# Recognition of a Streptomyces STAS domain by a helical minibinder

The target was a STAS domain-containing protein from Streptomyces. Its site was a largely helical surface of leucines and small residues, bordered by arginines.

Target sequence: MVISTRFDFPRAFVVAMWGRTDLETSERLDAVFDEAIASELPVIVDLAGLAFCDARLLGHLLAVRLRRTLILVGPSSDQLQCRFALTGAARVLEVQPGLTAALAHLSR

Starting 71-residue minibinder: LRRLIRRIRQFEFILETLRVIIYYLERHIRDNPDPSEEDIEDLEYFEGRYKKTKRERDEAKRELRRERRRN

The two are predicted to dock like this:
Amino acid sequence: MVISTRFDFPRAFVVAMWGRTDLETSERLDAVFDEAIASELPVIVDLAGLAFCDARLLGHLLAVRLRRTLILVGPSSDQLQCRFALTGAARVLEVQPGLTAALAHLSR
Amino acid sequence: LRRLIRRIRQFEFILETLRVIIYYLERHIRDNPDPSEEDIEDLEYFEGRYKKTKRERDEAKRELRRERRRN
């Protein structure tokens, strides 16, 4: 799995992910999301490159959501989008279609 | 038969997702001395969805057992 982080100061801390989560990425995920929370900025997590969101990643997303403004970009998989809808996760996880839309949402 | 098995698998995935959401909301509320009304309402919402989905999954499992006895 590939993870990219950047500041879009002062608007957001941006995390982008590609590939699949696995055991080897667990420590990197912890560090990335700790940095996101420490930034004290709104957090954008771009999931469009992920084929799958497991329970560990979901837990990280929720931990951020409870401390910071969190916006998700994606996921692009119809199966993942449908599963978010069927669980009602959109009640607590804001999803936008792209980075431009996510940044615009923060300006509201 | 295959449709029933797929439905049960879908329910199990939904229940797993709901358990994660409920776990984090419960922990947040427990650790916060003054939890927001919104956090409490969200927890109740997801607990409700969990109970409903569990009943539907259990019903689908009973139906699968009946179908297997006939076939």
């Amino acid at each position: 799995m590939v993870i990219s982080t950047r500041f879009d100061f002062p608007r957001a801390f941006v995390v982008a992910m590609w590939g699949r989560t696995d055991l080897e990425t667990s420590e990197r995920l912890d560090a990335v999301f700790d940095e996101a929370i420490a930034s004290e900025l709104p957090v954008i997590v771009d999931l469009a490159g992920l084929a799958f969101c497991d329970a560990r990643l979901l837990g990280h997303l929720l931990a951020v959501r409870l401390r910071r403004t969190l916006i998700l970009v994606g996921p692009s998989s119809d199966q993942l989008q449908c599963r978010f809808a069927l669980t009602g996760a959109a009640r607590v996880l804001e999803v936008q279609p792209g980075l431009t839309a996510a940044l615009a949402h923060l300006s509201r | 038969l295959r449709r029933l098995i797929r439905r049960i698998r879908q329910f199990e995935f939904i229940l797993e997702t709901l358990r994660v959401i409920i776990y984090y909301l419960e922990r947040h509320i427990r650790d916060n001395p003054d939890p927001s009304e919104e956090d409490i309402e969200d927890l109740e919402y997801f607990e409700g969805r969990y109970k409903k989905t569990k009943r539907e999954r259990d019903e689908a499992k009973r139906e699968l057992r009946r179908e297997r006895r006939r076939n």

All structures and binding effects described here were predicted, not measured. Mutations were made only in the binder, and each variant was built on the running best and compared with it.

## 1. Phe13 to Trp, Tyr24 to His, His28 to Pro, Phe46 to Ser

In the binder's first helix, Phe13 touched target Arg83, Tyr24 covered Gly59, Leu62 and Ala63, and His28 met Leu66. In its second, Phe46 lay against target Gly88, Ala89, Arg91 and Val92. The variant was predicted to weaken binding and could not be placed reliably. Proline may have disrupted the helix, and serine removed nonpolar surface.

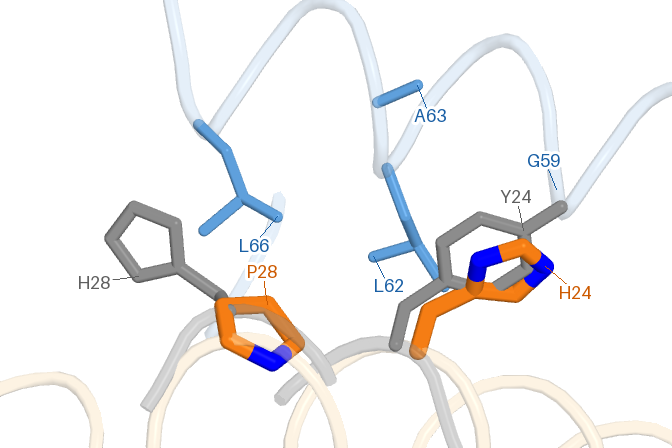
Tyr24 to His and His28 to Pro, with old side chains gray, new ones orange, and target Gly59, Leu62, Ala63 and Leu66 blue. Each close-up shows one of several predicted models, with close polar atoms joined by dashes; the text counts only contacts that most of the models share.

## 2. Gln10 to Asn, Glu38 to Asp, Arg49 to Gln

Gln10 touched target Leu86, Glu38 had no steady partner, and Arg49 hydrogen-bonded to the target backbone at Leu86 and Thr87. The calculation disfavored the variant and left its position uncertain. The shorter side chains at 10 and 49 perhaps lacked reach.

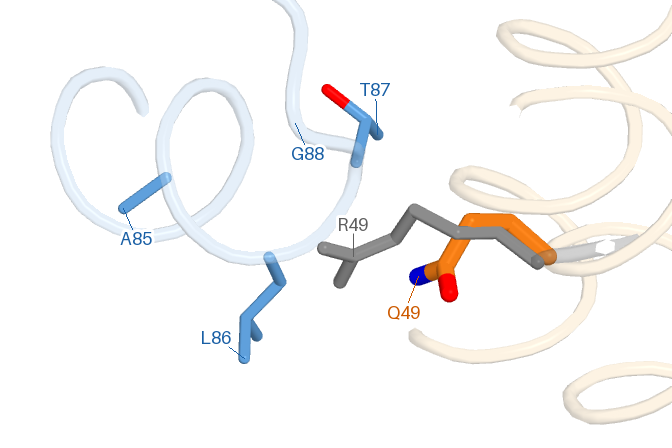
Arg49 to Gln beside target Ala85 through Gly88.

## 3. Phe13 to Val

Phe13 rested against target Arg83. Predicted binding was essentially unchanged, and the mutation was not kept. Valine still reached Arg83, suggesting that this contact needed no ring, although binder Ile21 lost target Ala89.

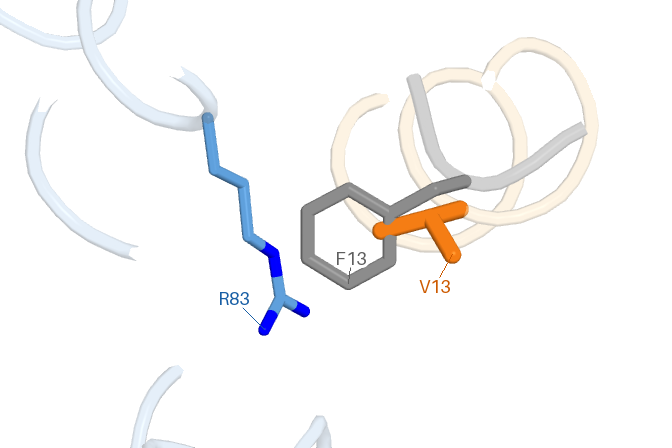
Phe13 to Val beside target Arg83.

## 4. Gln10 to Lys, Val20 to Leu, Glu41 to Val, Phe46 to Leu

Gln10 met target Leu86, Val20 met Leu58, Glu41 grazed Arg91, and Phe46 covered the patch around Ala89 and Val92. The variant was predicted to impair binding severely. No dependable complex emerged to show which mutation was responsible.

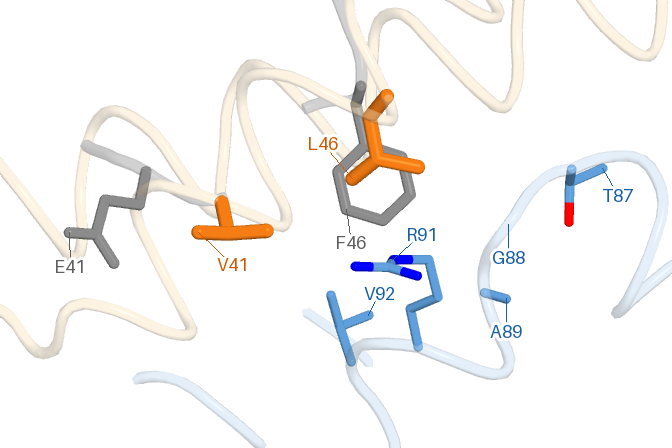
Phe46 to Leu and Glu41 to Val near target Ala89, Arg91 and Val92.

## 5. Gln10 to Asn

Gln10 lay against target Leu86. This mutation alone was predicted to weaken binding, and the binder's placement became uncertain. Asparagine keeps the amide but is one methylene shorter, so reach probably mattered in this design.

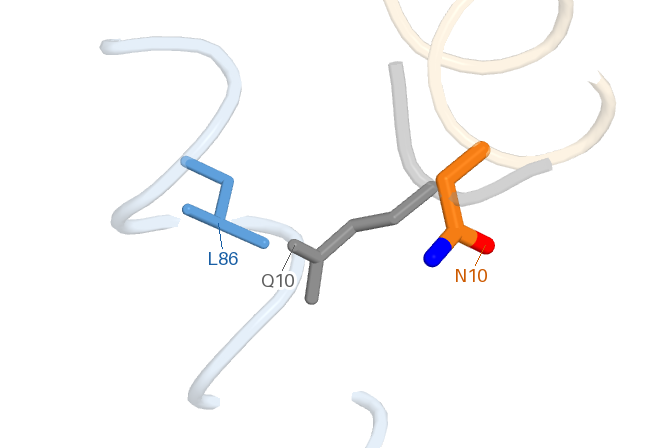
Gln10 to Asn beside target Leu86.

## 6. Ile21 to Phe

Ile21, in the first helix, contacted target Leu62 and Ala89. The mutation was predicted to strengthen binding greatly, and the variant became the running best. The ring kept both partners and added target Leu58 and Gly59, probably filling a nonpolar hollow that isoleucine left partly empty. Binder Phe13 gained target Asp54 and Ala55, and binder Leu25 gained Leu62, while binder Val20, Tyr24 and Arg49 gave up some contact.

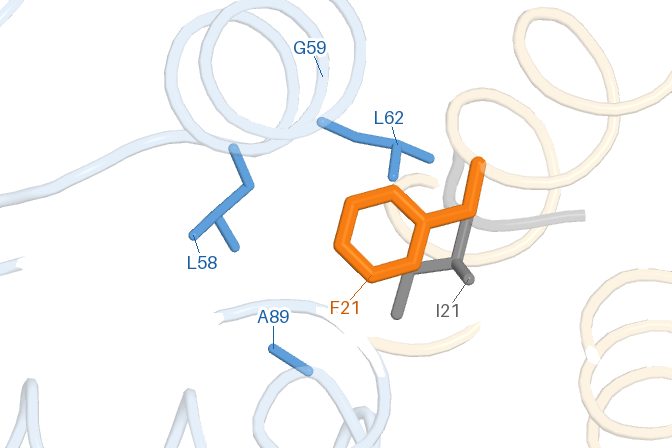
Ile21 to Phe among target Leu58, Gly59, Leu62 and Ala89.

## 7. Thr17 to Glu, Phe21 to Ile, Leu25 to Gln, Glu38 to Tyr

Thr17 touched target Leu58 and Thr87, Phe21 occupied the hollow, Leu25 met Leu62 and Leu66, and Glu38 brushed Arg65. The calculation strongly disfavored this combination. Glu17 reached target Ala55, Arg83 and Thr87, but Ile21 kept only Leu58 and Leu62, and neither Gln25 nor Tyr38 had a steady partner. Lost nonpolar packing was the likely cost.

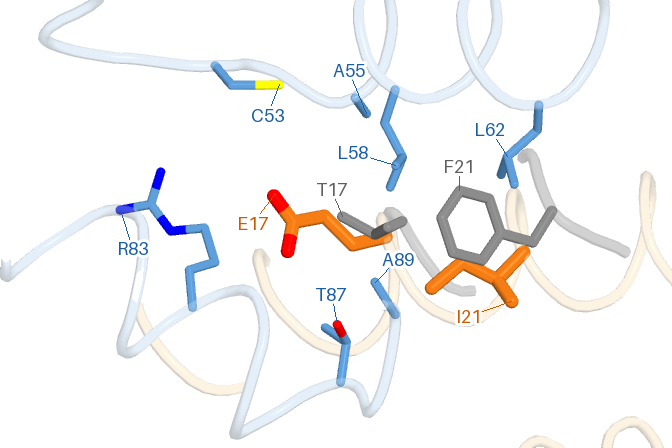
Phe21 to Ile and Thr17 to Glu near target Leu58, Leu62, Arg83 and Thr87.

## 8. Leu25 to Met, His28 to Gln, Tyr45 to Phe

Leu25 contacted target Leu62 and Leu66, His28 also met Leu66, and Tyr45 leaned on Arg91. The variant was predicted to weaken binding sharply. Without a credible bound arrangement, the cost of these modest substitutions remained unexplained.

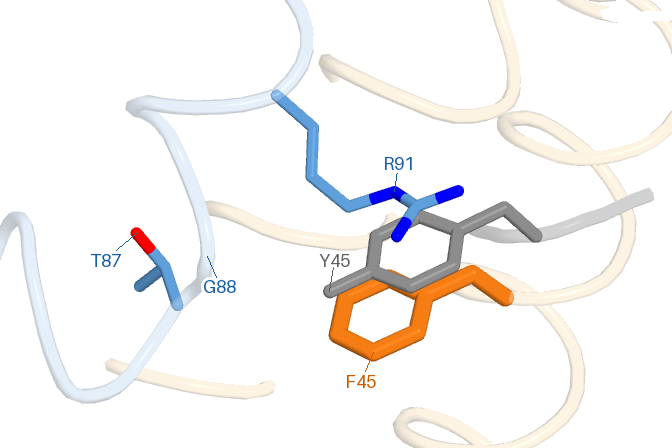
Tyr45 to Phe beside target Thr87, Gly88 and Arg91.

## 9. Phe13 to Trp, Phe21 to Thr, Leu25 to Tyr, Tyr45 to Asp

Phe13 touched target Asp54, Ala55, Arg83 and Thr87, Phe21 and Leu25 covered the target's leucines, and Tyr45 met Arg91. Together the mutations were predicted to impair binding greatly. Trp13 retained target Asp54 and Arg83, Thr21 only Leu62, and Tyr25 only Leu66. Asp45 formed a salt bridge with target Arg91, apparently too little to offset the lost packing, and binder Arg49 came close to that same positive charge.

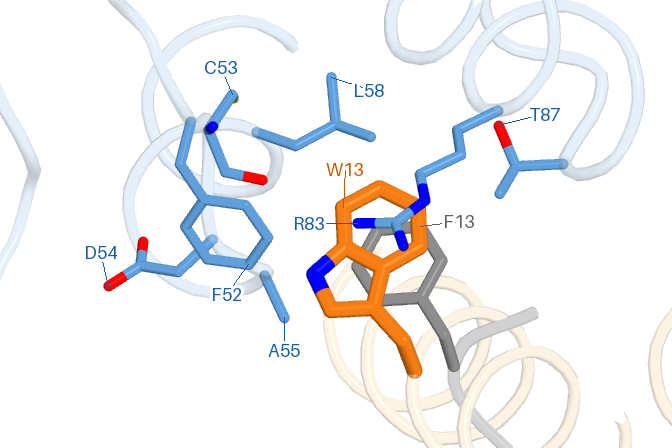
Phe13 to Trp near target Asp54, Ala55, Arg83 and Thr87.

## 10. Phe21 to Ala, His28 to Gln, Asp42 to Gly, Phe46 to Arg

Phe21 sat in the hollow, His28 touched target Leu66, Asp42 formed a salt bridge with Arg91, and Phe46 met Gly88 and Val92. The variant was heavily disfavored by the calculation and had no reliable placement. It removed both phenyl rings and a paired charge, and Arg46 may have repelled target Arg91.

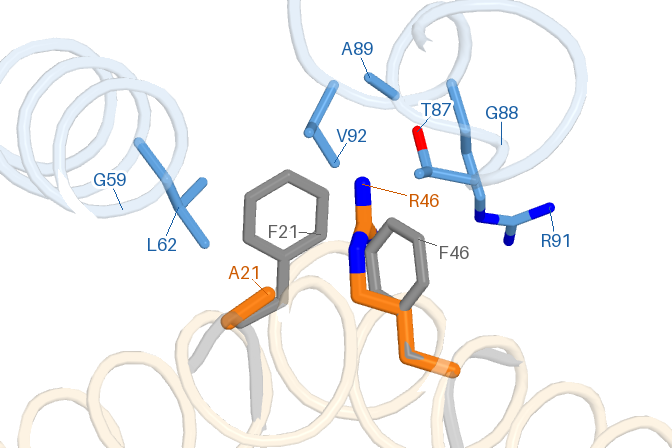
Phe21 to Ala and Phe46 to Arg, laid onto the earlier design's pose, near target Leu62, Ala89, Arg91 and Val92.

## 11. Phe21 to Trp

Phe21 contacted target Leu58, Gly59, Leu62 and Ala89. The larger ring was predicted to weaken binding substantially. It hydrogen-bonded to the backbone of target Leu58 and reached Thr87 but lost Gly59, while binder Phe13 and Phe46 lost target Ala55 and Gly88, respectively. Tryptophan was probably too bulky to fit without disturbing its neighbours.

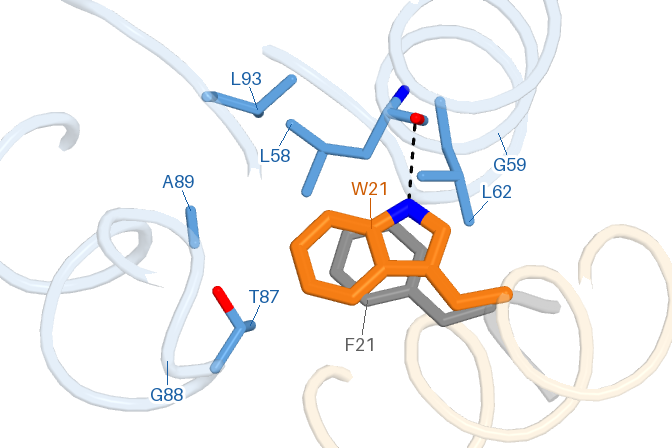
Phe21 to Trp among target Leu58, Gly59, Leu62, Thr87 and Ala89.

## 12. Thr17 to Asp

Thr17 lay against target Leu58 and Thr87. The calculation disfavored the mutation. Aspartate kept both partners and added a salt bridge to target Arg83, but binder Phe13 lost Asp54, Ala55 and Arg83. The new ion pair may have displaced the neighbouring ring.

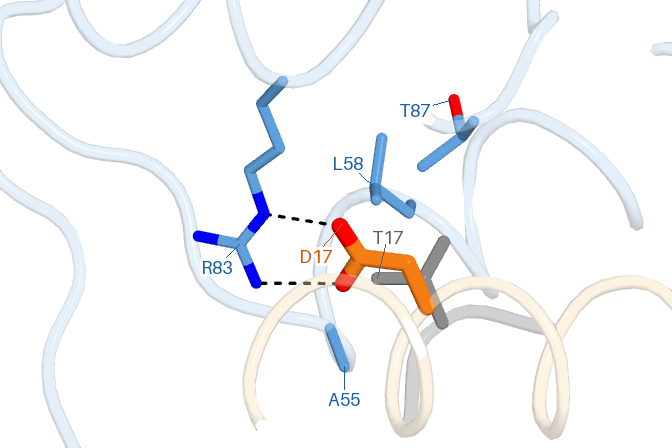
Thr17 to Asp near target Ala55, Leu58, Arg83 and Thr87.

## 13. Phe13 to Ala, Asp39 to Met, Glu41 to Gln, Tyr45 to Lys

Phe13 covered the patch around target Arg83, Asp39 grazed Leu66, Glu41 grazed Arg91, and Tyr45 rested on Arg91. The variant was predicted to impair binding severely, and its orientation was unresolved. Removing two acids and adding lysine plausibly made the second helix a poor match for target Arg91.

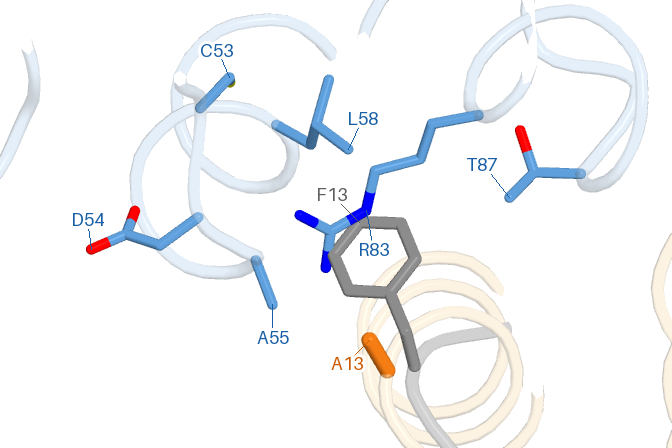
Phe13 to Ala near target Asp54, Ala55, Arg83 and Thr87.

## 14. Phe13 to Gln, Asp39 to Arg, Tyr45 to Arg

Phe13 lay over target Arg83 and nearby residues, Asp39 brushed Leu66, and Tyr45 met Arg91. These mutations were predicted to weaken binding. Gln13 only skimmed target Arg83, and the new arginines approached target Arg65 and Arg91, suggesting repulsion. Binder Leu25 also lost its leucine partners.

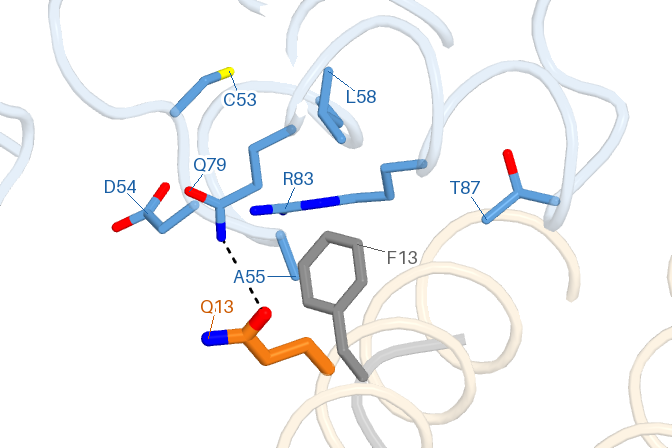
Phe13 to Gln near target Asp54, Ala55, Gln79 and Arg83.

## 15. Phe13 to Leu, Tyr24 to Val, Thr53 to Val

Phe13 covered the target's Arg83 patch, Tyr24 touched target Gly59 and Ala63, and binder Thr53 had no steady partner. The variant was predicted to improve binding and became the running best. Val24 added target Leu62, while Leu13 only brushed Gln79 and Arg83. Binder Leu18 and Val20 gained target Thr87 and Ala55, respectively, though Phe21 lost Gly59. Smaller nonpolar side chains may have seated the helix better, but no mutation was tested alone.

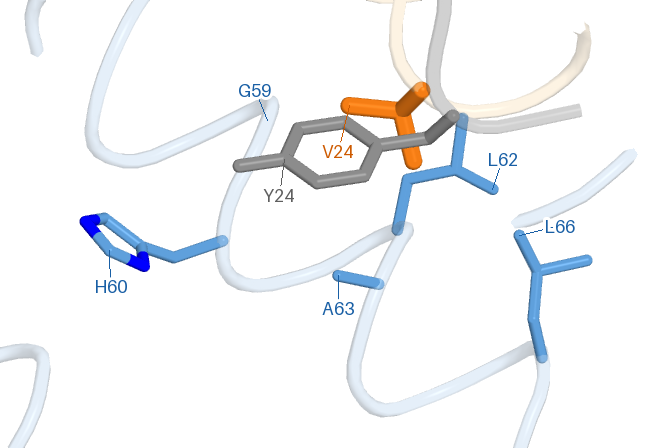
Tyr24 to Val beside target Gly59, Leu62 and Ala63.

## 16. Gln10 to Asn, Glu16 to Asp, Val20 to Ala

Gln10 now only grazed target Cys82 and Leu86, while Glu16 and Val20 touched target Ala55. Predicted binding stayed about level, so the running best stood. Asn10 had no steady contact, Asp16 skimmed Ala55, and Ala20 still rested on it. Shortening Gln10 perhaps mattered less than in variant 5 because its contact was already marginal.

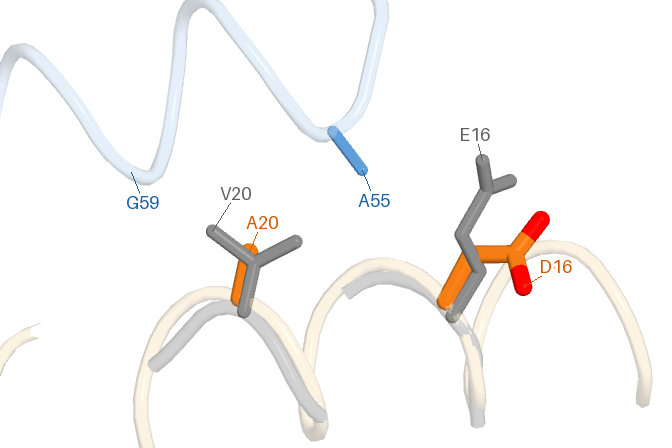
Val20 to Ala and Glu16 to Asp near target Ala55 and Gly59.

## 17. Phe21 to Met, Asp42 to Gly, Phe46 to Glu

Phe21 contacted target Leu58, Leu62 and Ala89, Asp42 paired with Arg91, and Phe46 covered Gly88, Arg91 and Val92. The calculation strongly disfavored the variant and found no convincing complex. Losing both rings and the salt bridge probably undermined the contacts of both helices.

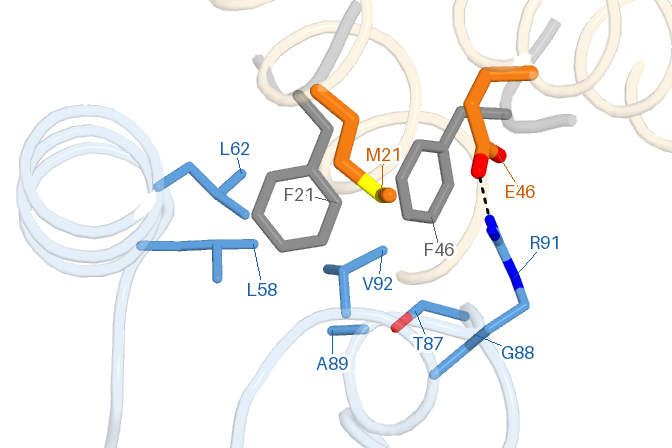
Phe21 to Met and Phe46 to Glu near target Leu58, Leu62, Arg91 and Val92.

## 18. Ile14 to Ala, Glu16 to Asp, Thr17 to Asp, Tyr45 to Phe

Ile14 touched target Leu86 and Thr87, Glu16 met Ala55, Thr17 met Leu58 and Thr87, and Tyr45 leaned on Arg91. The variant was favored by the calculation and became the running best. Ala14 kept target Leu86, Asp16 skimmed Ala55, Asp17 formed a salt bridge with Arg83, and Phe45 took over Gly88 from binder Phe46. Binder Gln10, Phe11 and Leu13 gained target Cys82, Leu86 and Phe52, respectively. Asp17, disfavored in variant 12, may have fitted better beside the smaller Leu13 and Ala14, although its own contribution was not isolated.

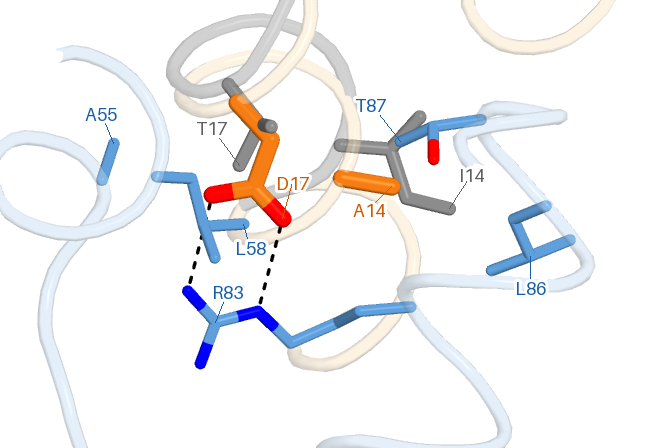
Thr17 to Asp and Ile14 to Ala near target Leu58, Arg83, Leu86 and Thr87.

## What the predictions favored

Variant 18 was the overall best: LRRLIRRIRQFELALDDLRVFIYVLERHIRDNPDPSEEDIEDLEFFEGRYKKVKRERDEAKRELRRERRRN

It combined the mutations of variants 6, 15 and 18 and was predicted to bind far more strongly than the starting design, through a confidently modelled interface.

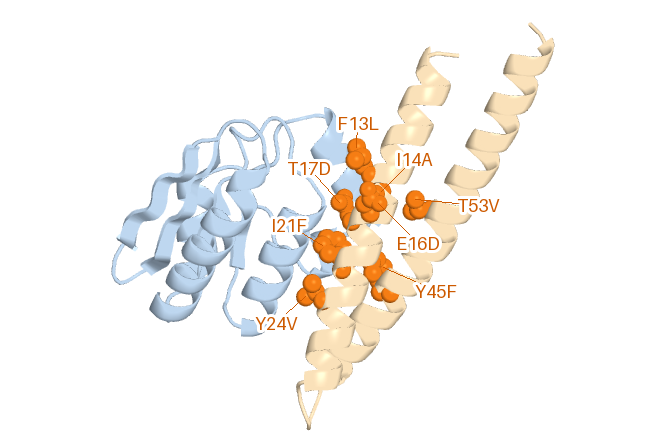
The final complex, with the target pale blue, the binder pale orange, and side chains that differ from the start as orange spheres.

Above all, the predictions favored phenylalanine at binder position 21, against target Leu58, Leu62 and Ala89. Isoleucine and tryptophan each fared far worse as single changes. Around it, the favored designs placed aliphatic side chains at 13, 14, 24 and 25, although the evidence for these came mostly from combined mutations.

On the second helix, the predictions favored keeping aromatic rings at 45 and 46 over the target's Gly88 to Val92 stretch, aspartate at 42 paired with target Arg91, and arginine at 49 bonded to the target backbone near Leu86. Aspartate at 17, opposite target Arg83, was favored only in combination with other changes, including smaller neighbours.

The calculation disfavored variants that put positive charge near target Arg65 and Arg91, removed the ring at binder position 46, or traded nonpolar packing for a new hydrogen bond or salt bridge.